# Side-chain swaps in an antibody against the bacterial ribonuclease P protein

The surface this antibody covers runs across several strands of the bacterial ribonuclease P protein component and onto the helices around them. It mixes exposed arginines and lysines with aromatic and aliphatic side chains. The binder is an antibody Fv, made of a heavy-chain and a light-chain variable domain.

Target sequence: MDKRCSERFPRRLRILGTSDYRAIYEDGQKVASRRFVLFVRRNRLGHLRLGITVSRRIGKAVVRNRIKRLLREVFRRAQAEIPDSFDLVVNATQGCAGARYDSLHAEFLAAVQKAARLWGGA

Starting design: VH: QVQLVQSGAEVKKPGASVKVSCKASGYIDPTLLIHWVRQAPGQGLEWMGRIFVFYGVIKYAPRLQDRVTMTRDTSTSTVYMELSSLRSEDTAVYYCAREEDYSFVYWGQGTTVTVSS VL: DVVMTQSPLSLPVTLGQPASISCKSSQSVNEYDLIDLLNWFQQRPGQSPRRLIYWGSDRSSGVPDRFSGSGSGTDFTLKISRVEAEDVGVYYCMQSEFLPYTFGQGTRLEIK

Predicted starting complex, target first:
């Protein structure tokens, strides 16, 4: 059985505060994709942080929890390929329901890499 | 069932202000994003701005940013659009729209605002 | 601002015949995104707009399959395979890639 997300997704990697979410939505670089919207904002922490929102419009709790688990696993495995010092907020779309891990992983990396280039150009 | 219900029609004189409300119902979450769009008689659609209701993050159309103010009440999932210094050219139907997945999935019924002397 | 140009602006069609509406944007509507942020709306007389197509080609729930969207980047097309009487109205494209969001001028579809 998979260990719970707290062992693979410690609190220091989570975006928890309302003020942090507000700043990301206000100033963050948006990249829209089929399975999610990504908002990316540079931080000064020296490490990545992730926030995930899965609306009740997408499905029942079991579906939403599966999506959250998939996105956390994608984030965990992709960290070495992402420049440190970004806050990432992922808002799932209807396209995320039923998504395969491999497709979600590739899409996430493409979105983060695009967002990172746009911040680098600023 | 998702609905956007707007306040009733308004008649205003030039120089006045108007405040239109839009109440969202149905499923509500922290990503609730409401837009305002207007349509002058016999004309096309013009985007006015948007608000993330929960976080209060707002973007205005540059043409209108000096005269439009958007506010919200998170406890009732209601947004407000106020347009000041009204002119006859502001006569239009004002719509709110709920964005989901980068598109306007649900539209309010529209609020007619007539500006005449 | 991104300019959205629709053609034709007036589209008289015989019942049962196909109809096609072009929408061209002054900038690519996938510039900062991994999908095309191009939308099509229908506005029947006296009604609020209704979404037909999003993401360039995805049909909204409840929209008949005679409506289809195609294209990418800067050039998009809405097609109606067989026009019916209830299709009378104005059709708008809208880009949601850049702020401010901008609409095409509208295409008035009429039965001749």
């Amino acid at each position: 059985m998979d260990k719970r997300c707290s062992e693979r997704f410690p609190r220091r990697l989570r975006i928890l505060g309302t003020s942090d979410y507000r700043a990301i939505y206000e100033d963050g670089q948006k990249v829209a994709s089929r399975r999610f919207v990504l908002f990316v904002r540079r931080n000064r922490l020296g490490h990545l942080r992730l926030g995930i929102t899965v609306s009740r419009r997408i499905g029942k709790a079991v579906v939403r929890n599966r999506i959250k688990r998939l996105l956390r696993e994608v984030f965990r495995r992709a960290q070495a390929e992402i420049p440190d010092s970004f806050d990432l907020v992922v808002n799932a779309t209807q396209g995320c329901a039923g998504a395969r891990y491999d497709s979600l992983h590739a899409e996430f990396l493409a979105a983060v890499q695009k967002a990172a280039r746009l911040w680098g150009g600023a | 069932q998702v609905q956007l219900v707007q306040s009733g029609a308004e008649v205003k004189k030039p120089g006045a202000s108007v405040k239109v409300s839009c109440k969202a119902s149905g499923y509500i979450d922290p990503t609730l994003l409401i837009h305002w769009v207007r349509q002058a008689p016999g004309q096309g659609l013009e985007w006015m701005g948007r608000i993330f209701v929960f976080y209060g993050v707002i973007k205005y159309a540059p043409r209108l940013q000096d005269r439009v103010t958007m506010t919200r009440d998170t406890s009732t999932s209601t947004v407000y659009m106020e347009l000041s210094s009204l002119r006859s050219e502001d006569t239009a139907v004002y719509y709110c729209a709920r964005e989901e997945d980068y598109s306007f999935v649900y539209w309010g019924q529209g609020t007619t605002v007539t500006v005449s002397s | 601002d991104v300019v959205m140009t629709q053609s034709p602006l007036s589209l008289p069609v015989t019942l049962g015949q196909p109809a096609s509406i072009s929408c061209k944007s002054s900038q690519s509507v996938n510039e900062y995104d991994l999908i095309d942020l191009l939308n099509w709306f229908q506005q029947r007389p006296g009604q609020s707009p209704r979404r037909l197509i999003y993401w360039g080609s995805d049909r909204s729930s409840g929209v008949p399959d005679r409506f289809s969207g195609s294209g990418s980047g800067t050039d998009f097309t809405l097609k109606i395979s067989r026009v019916e009487a209830e299709d009378v109205g104005v059709y708008y494209c809208m880009q949601s890639e850049f702020l401010p969001y901008t609409f095409g001028q509208g295409t008035r579809l009429e039965i001749k």

Nothing here is measured in a lab: the structures and the effects on binding are all computed predictions. Residues are numbered sequentially along each chain, without an antibody numbering scheme. Each trial makes one swap in the parent sequence, meaning the best design so far, and is compared with it.

## Heavy-chain V57Y

Heavy-chain Val57, in CDR-H2, rests against a target helix at Arg22, Tyr25 and Glu26. Swapping in tyrosine is predicted to leave the antibody a far weaker binder, so the parent sequence stays as it is.

The variant cannot be placed on the target with confidence, which leaves its contacts unknown. A plausible reading is that valine fits close to the helix, where a large ring has no room.

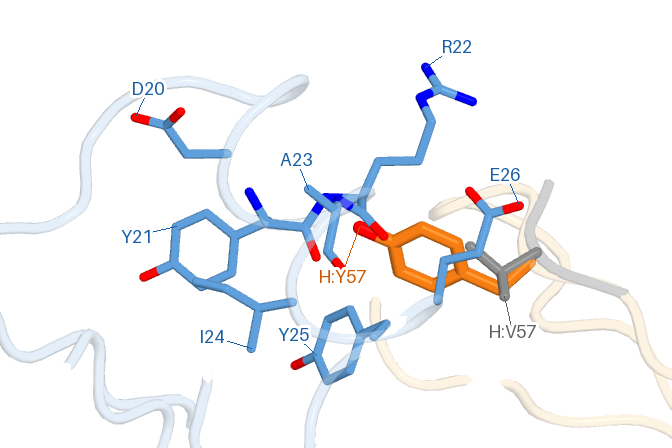
Heavy-chain V57Y laid onto the parent's pose, with the old side chain in gray, the new one in orange and target residues, including Arg22, Tyr25 and Glu26, in blue. Dashes in these pictures mark polar contacts in a single prediction; some don't hold up in repeat predictions, and the text doesn't count them.

## Heavy-chain K59N

Heavy-chain Lys59, also in CDR-H2, only grazes target Glu26. Predicted binding after K59N is about the same, and the lysine stays.

Asparagine makes no lasting contact with the target. The positive charge seems to contribute little in this design, despite the acidic residue nearby.

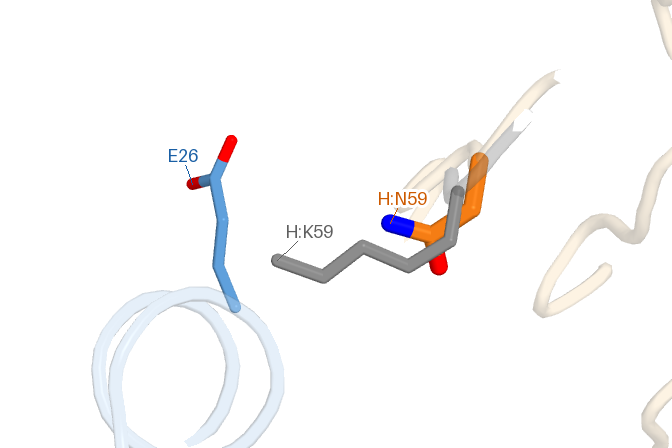
Heavy-chain K59N beside target Glu26.

## Light-chain Y32T

Light-chain Tyr32, in CDR-L1, leans on Leu118 in a target helix. When it comes to Y32T, modelled binding gets better, and this variant becomes the parent sequence.

Threonine still touches target Leu118, so a small side chain is enough to reach it. The contacts do not explain the gain.

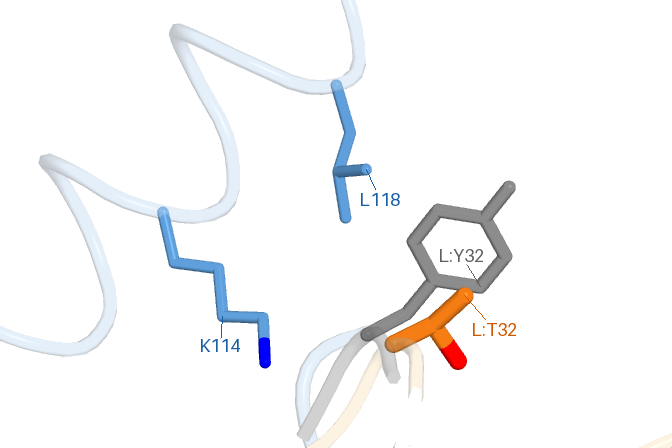
Light-chain Y32T with target Lys114 and Leu118.

## Light-chain I35Y

Further along CDR-L1, light-chain Ile35 lies across target Ala32, Ser33 and Arg34, where a strand runs into a loop. Swapping in tyrosine is expected to make a much weaker binder, and isoleucine is retained.

The tyrosine still meets target Ser33 and Arg34, and it adds hydrogen bonds to the Arg34 backbone and to target Glu107. However, it loses target Ala32, and light-chain Asp33 also gives up its packing and hydrogen bond there. The bulkier ring probably pushes CDR-L1 off the strand, at a cost the new bonds cannot repay.

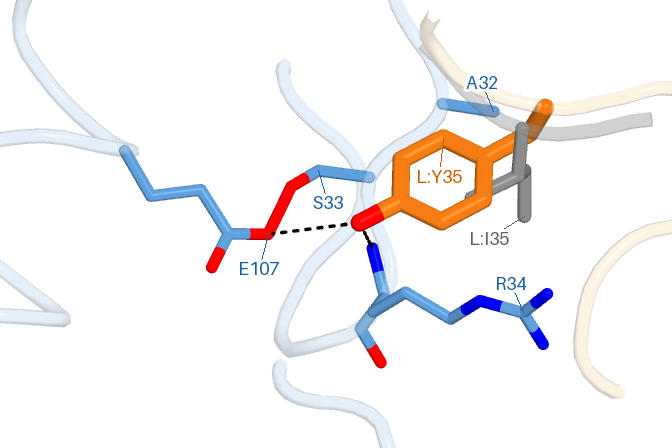
Light-chain I35Y with target Ala32, Ser33, Arg34 and Glu107.

## Heavy-chain E100Y

Heavy-chain Glu100, in CDR-H3, lies against target Arg57 and forms a salt bridge with it. Computed binding after E100Y is essentially unchanged, so the swap is not kept.

Tyrosine stays against the arginine but cannot pair with its charge, and the neighboring salt bridge from heavy-chain Asp101 goes too. CDR-H1 contacts shift, picking up target Arg56 and dropping target Thr53. Aromatic rings often sit well against arginine, which may help offset the lost charge pairs.

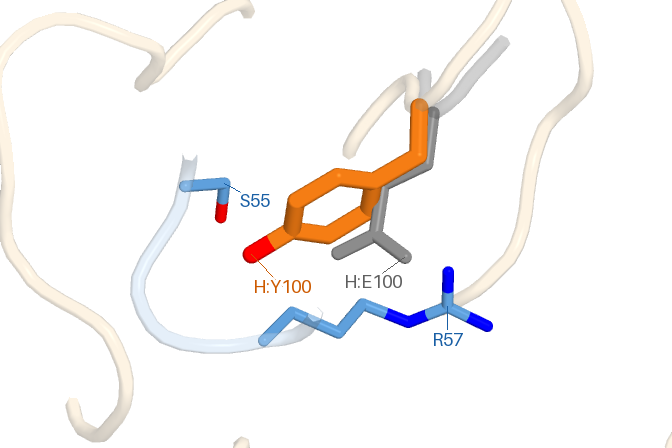
Heavy-chain E100Y near target Ser55 and Arg57.

## Heavy-chain Y55F

Heavy-chain Tyr55, in CDR-H2, nestles among target Thr18, Tyr21, Arg22 and Tyr25, while its backbone hydrogen-bonds to Arg22. With Y55F, predicted binding gets worse, and the parent sequence keeps its tyrosine.

Phenylalanine preserves the backbone bond and most of the packing, but no longer lies against target Arg22. Since only a hydroxyl is removed, that group may help seat the ring, although no hydrogen bond from it to the target is evident.

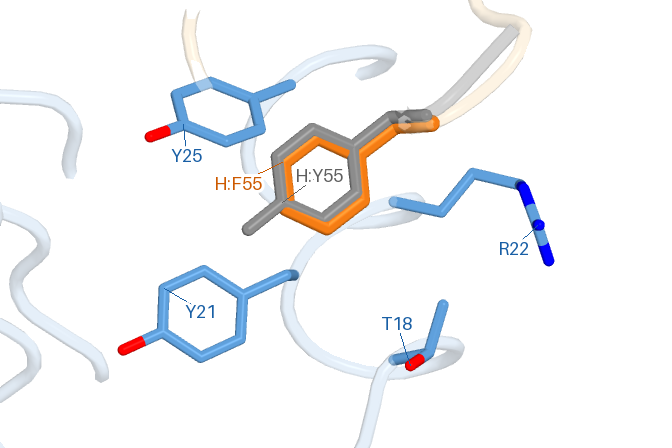
Heavy-chain Y55F among target Thr18, Tyr21, Arg22 and Tyr25.

## Heavy-chain E100A

This trial puts alanine in place of heavy-chain Glu100, the salt-bridge partner of target Arg57. The swap is predicted to leave the antibody a weaker binder and is set aside.

Alanine hardly reaches the arginine, and heavy-chain Tyr27 moves from target Arg57 to Arg56. Taken with the tyrosine variant, this suggests that the position can spare its charge as long as the side chain is large enough to cover Arg57.

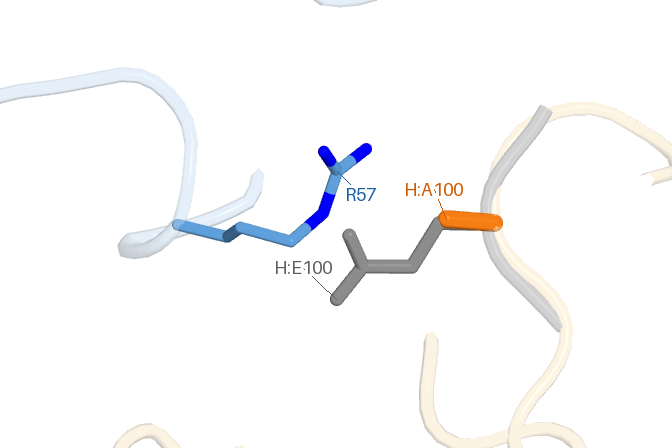
Heavy-chain E100A beside target Arg57.

## Heavy-chain Y55A

Alanine now replaces heavy-chain Tyr55, whose ring contacts target Thr18, Tyr21, Arg22 and Tyr25. Modelled binding after Y55A is far weaker, and tyrosine stays.

The backbone hydrogen bond to target Arg22 survives, but all the side-chain packing disappears. The penalty is larger than with phenylalanine, which points to the ring as a major source of grip on this helix.

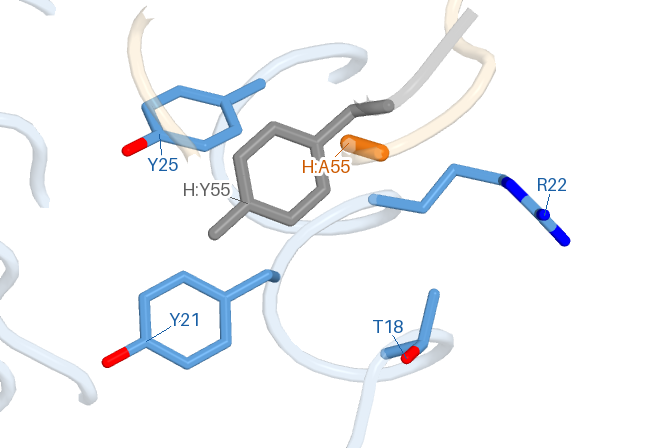
Heavy-chain Y55A with target Thr18, Tyr21, Arg22 and Tyr25.

## Light-chain D33S

In the current parent sequence, light-chain Asp33 of CDR-L1 forms a salt bridge with target Lys30. It also touches target Ala32, hydrogen-bonds to that residue's backbone, and uses its own backbone to bond with target Lys114. As for D33S, computed binding gets better, and the swap is carried forward alongside light-chain Y32T.

Serine keeps all of these contacts except the salt bridge. Elsewhere, light-chain Leu34 loses touch with target Val31, and heavy-chain Arg50 ends up near the like-charged target Lys30. None of that obviously helps. One possibility is that a small neutral hydroxyl is cheaper to bury against the strand than a carboxylate, which holds water tightly.

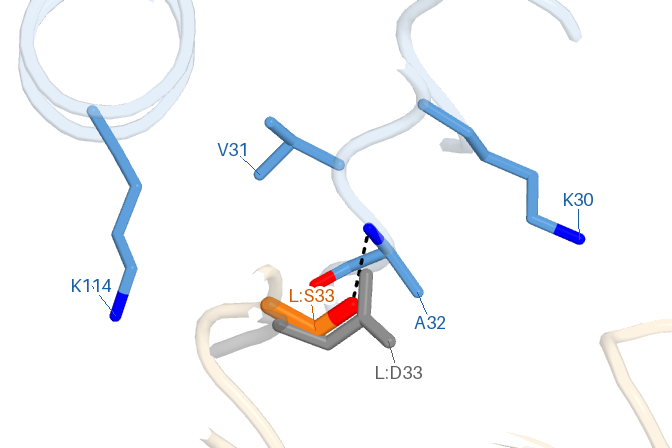
Light-chain D33S with target Lys30, Val31, Ala32 and Lys114.

## Heavy-chain F52Y

Heavy-chain Phe52, in CDR-H2, sits against target Tyr25. Swapping in tyrosine is expected to give an about equally good binder, so phenylalanine remains.

The new ring meets the same target residue. Heavy-chain Asp29 gains a hydrogen bond to the backbone of target Arg56, while heavy-chain Lys59 loses one to the backbone of target Glu26. The added hydroxyl appears to be tolerated without being useful.

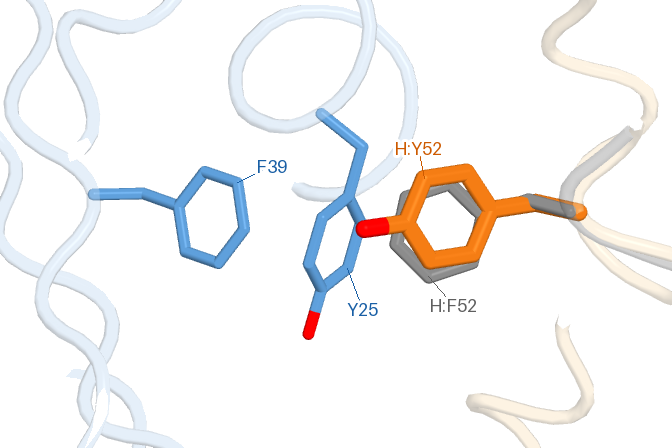
Heavy-chain F52Y near target Tyr25 and Phe39.

## Heavy-chain Y55L

Here leucine takes the place of heavy-chain Tyr55 amid target Thr18, Tyr21, Arg22 and Tyr25. Predicted binding after Y55L is weaker, and the parent sequence is unchanged.

Leucine keeps the backbone bond to target Arg22, but its side chain rests only on target Tyr25. Being hydrophobic is apparently not enough, and the long, flat tyrosine seems better shaped to span this stretch of helix.

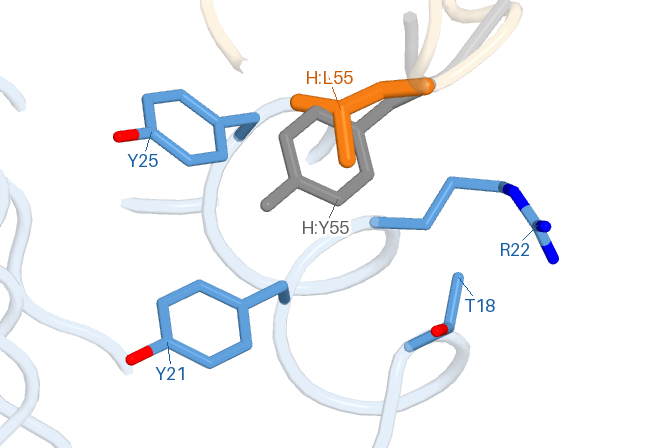
Heavy-chain Y55L with target Thr18, Tyr21, Arg22 and Tyr25.

## Heavy-chain Y102A

Heavy-chain Tyr102, in CDR-H3, presses on the target's strands at Lys30, Ala32 and Val37. When it comes to Y102A, modelled binding gets better, and the swap joins the parent sequence.

Alanine only brushes those residues, but new contacts appear around it. Heavy-chain Glu99 forms a salt bridge with target Lys30, heavy-chain Phe52 reaches target Phe39, and heavy-chain Thr31 meets target Asn91. The tyrosine may act as a wedge whose removal lets the surrounding loops settle onto the target.

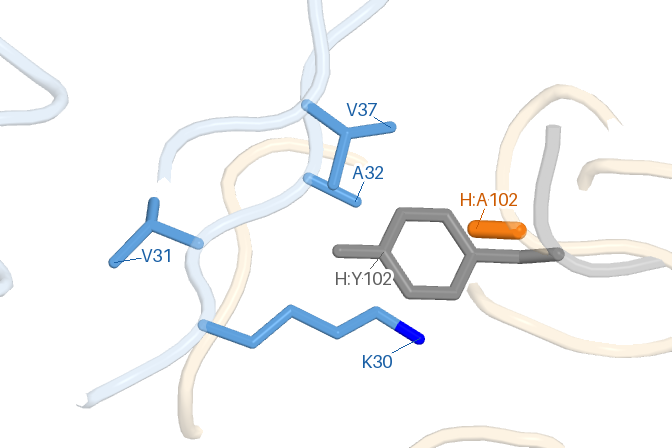
Heavy-chain Y102A with target Lys30, Val31, Ala32 and Val37.

## Light-chain T32G

Light-chain Thr32 rests on target Leu118. Swapping in glycine is predicted to leave binding about as strong, and threonine stays.

Glycine makes only glancing contact with target Leu118 and the residues around it. Light-chain Ile35 loses its contact with target Arg34, while the backbone of light-chain Ser96 gains a hydrogen bond to target Lys30. Either these changes balance out or the threonine side chain matters little here.

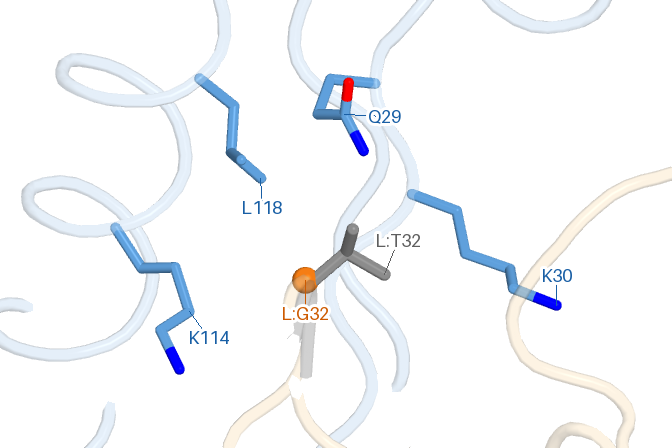
Light-chain T32G near target Gln29, Lys30, Lys114 and Leu118.

## Heavy-chain E100Q

Heavy-chain Glu100, still paired with target Arg57, is exchanged for glutamine, which has a similar shape but no charge. Computed binding after E100Q is about the same, so glutamate is retained.

Glutamine lies along the arginine without a salt bridge. This fits the tyrosine and alanine variants: reaching target Arg57 seems to count for more than opposing its charge.

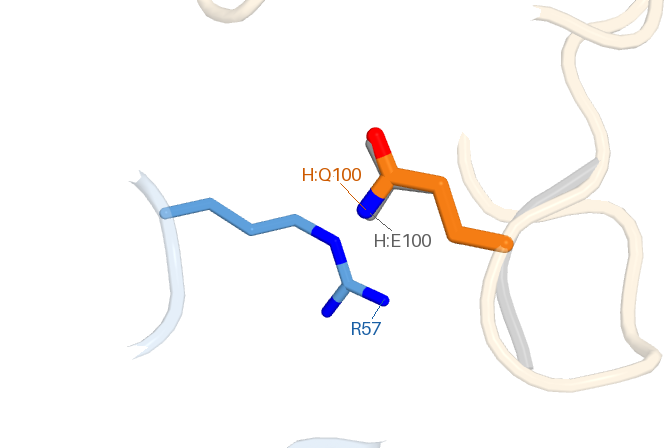
Heavy-chain E100Q beside target Arg57.

## Light-chain T32Y

This swap returns light-chain Thr32, in contact with target Leu118, to the starting tyrosine. With T32Y, predicted binding stays roughly where it is, and the parent sequence keeps threonine.

Tyrosine touches target Gln29 as well as Leu118, and the backbone of light-chain Ser96 bonds to target Lys30. Meanwhile, light-chain Glu31 loses its backbone bond to target Lys114, and light-chain Ile35 lets go of target Arg34. Threonine's earlier advantage does not show here, perhaps because the swaps adopted since then alter how the loop sits.

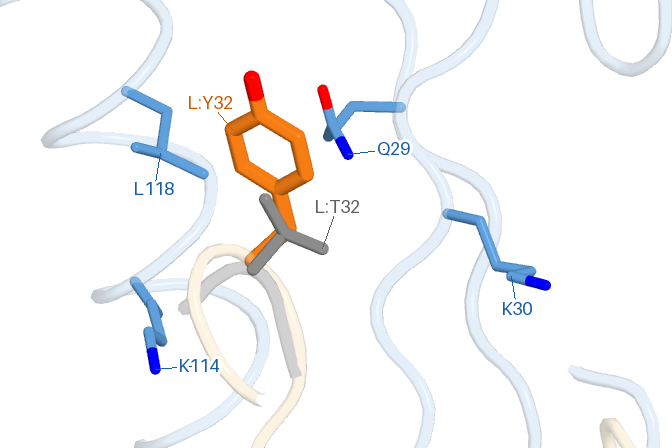
Light-chain T32Y near target Gln29, Lys30, Lys114 and Leu118.

## Heavy-chain Y27W

Heavy-chain Tyr27, in CDR-H1, lies against target Arg57. Swapping in tryptophan is expected to give a binder of about equal strength, and tyrosine stays.

The larger ring covers both target Arg56 and Arg57, but light-chain Tyr101 loses its hydrogen bond to target Lys30. The gain and the loss may cancel.

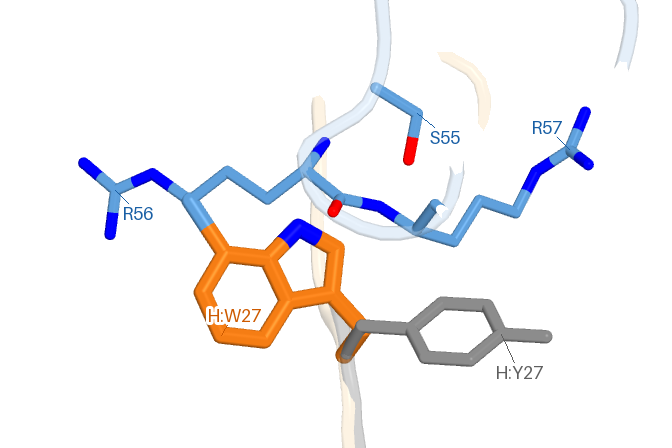
Heavy-chain Y27W with target Ser55, Arg56 and Arg57.

## Light-chain Y32T/D33S with heavy-chain Y102A

The best design of the series combines light-chain Y32T/D33S with heavy-chain Y102A. It is predicted to bind far better than the starting design, and its interface is modelled with confidence.

Final design: VH: QVQLVQSGAEVKKPGASVKVSCKASGYIDPTLLIHWVRQAPGQGLEWMGRIFVFYGVIKYAPRLQDRVTMTRDTSTSTVYMELSSLRSEDTAVYYCAREEDASFVYWGQGTTVTVSS VL: DVVMTQSPLSLPVTLGQPASISCKSSQSVNETSLIDLLNWFQQRPGQSPRRLIYWGSDRSSGVPDRFSGSGSGTDFTLKISRVEAEDVGVYYCMQSEFLPYTFGQGTRLEIK

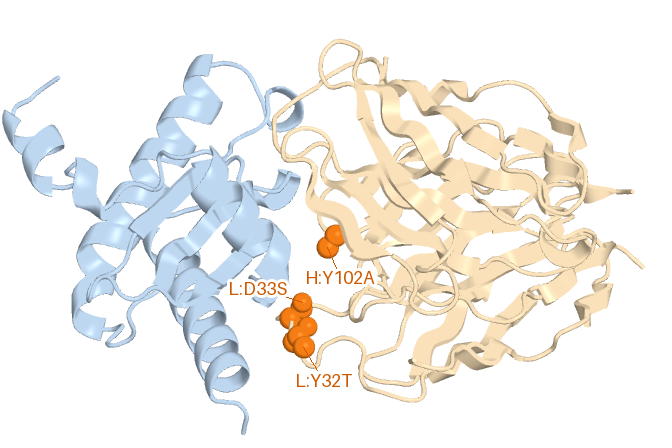
The whole complex, with the target in pale blue, the binder in pale orange, and the side chains of light-chain Y32T/D33S and heavy-chain Y102A as orange spheres.

## What this target wants from a binder

On the target helix from Thr18 to Glu26, the predictions favor aromatic packing from CDR-H2. Heavy-chain position 55 does best with tyrosine, ahead of phenylalanine, leucine and especially alanine. Heavy-chain position 52 accepts phenylalanine or tyrosine, while position 57 strongly prefers compact valine to tyrosine.

Along the strand around target Ala32, they favor side chains that allow a close approach: serine at light-chain position 33, isoleucine at light-chain position 35 and alanine at heavy-chain position 102. In that arrangement, light-chain Leu34 bonds backbone to backbone with the strand, and heavy-chain Glu99 pairs with target Lys30. Light-chain position 32 is then tolerant, taking glycine, threonine or tyrosine.

At target Arg57, they favor a side chain at heavy-chain position 100 long enough to lie against the arginine, charged or not. Either tyrosine or tryptophan serves at heavy-chain position 27.

The predictions argue against trimming heavy-chain positions 55 and 100 to alanine, and against placing a bulky tyrosine at heavy-chain positions 57 and 102 or light-chain position 35. A large residue can make contacts of its own and still cost its neighbors theirs.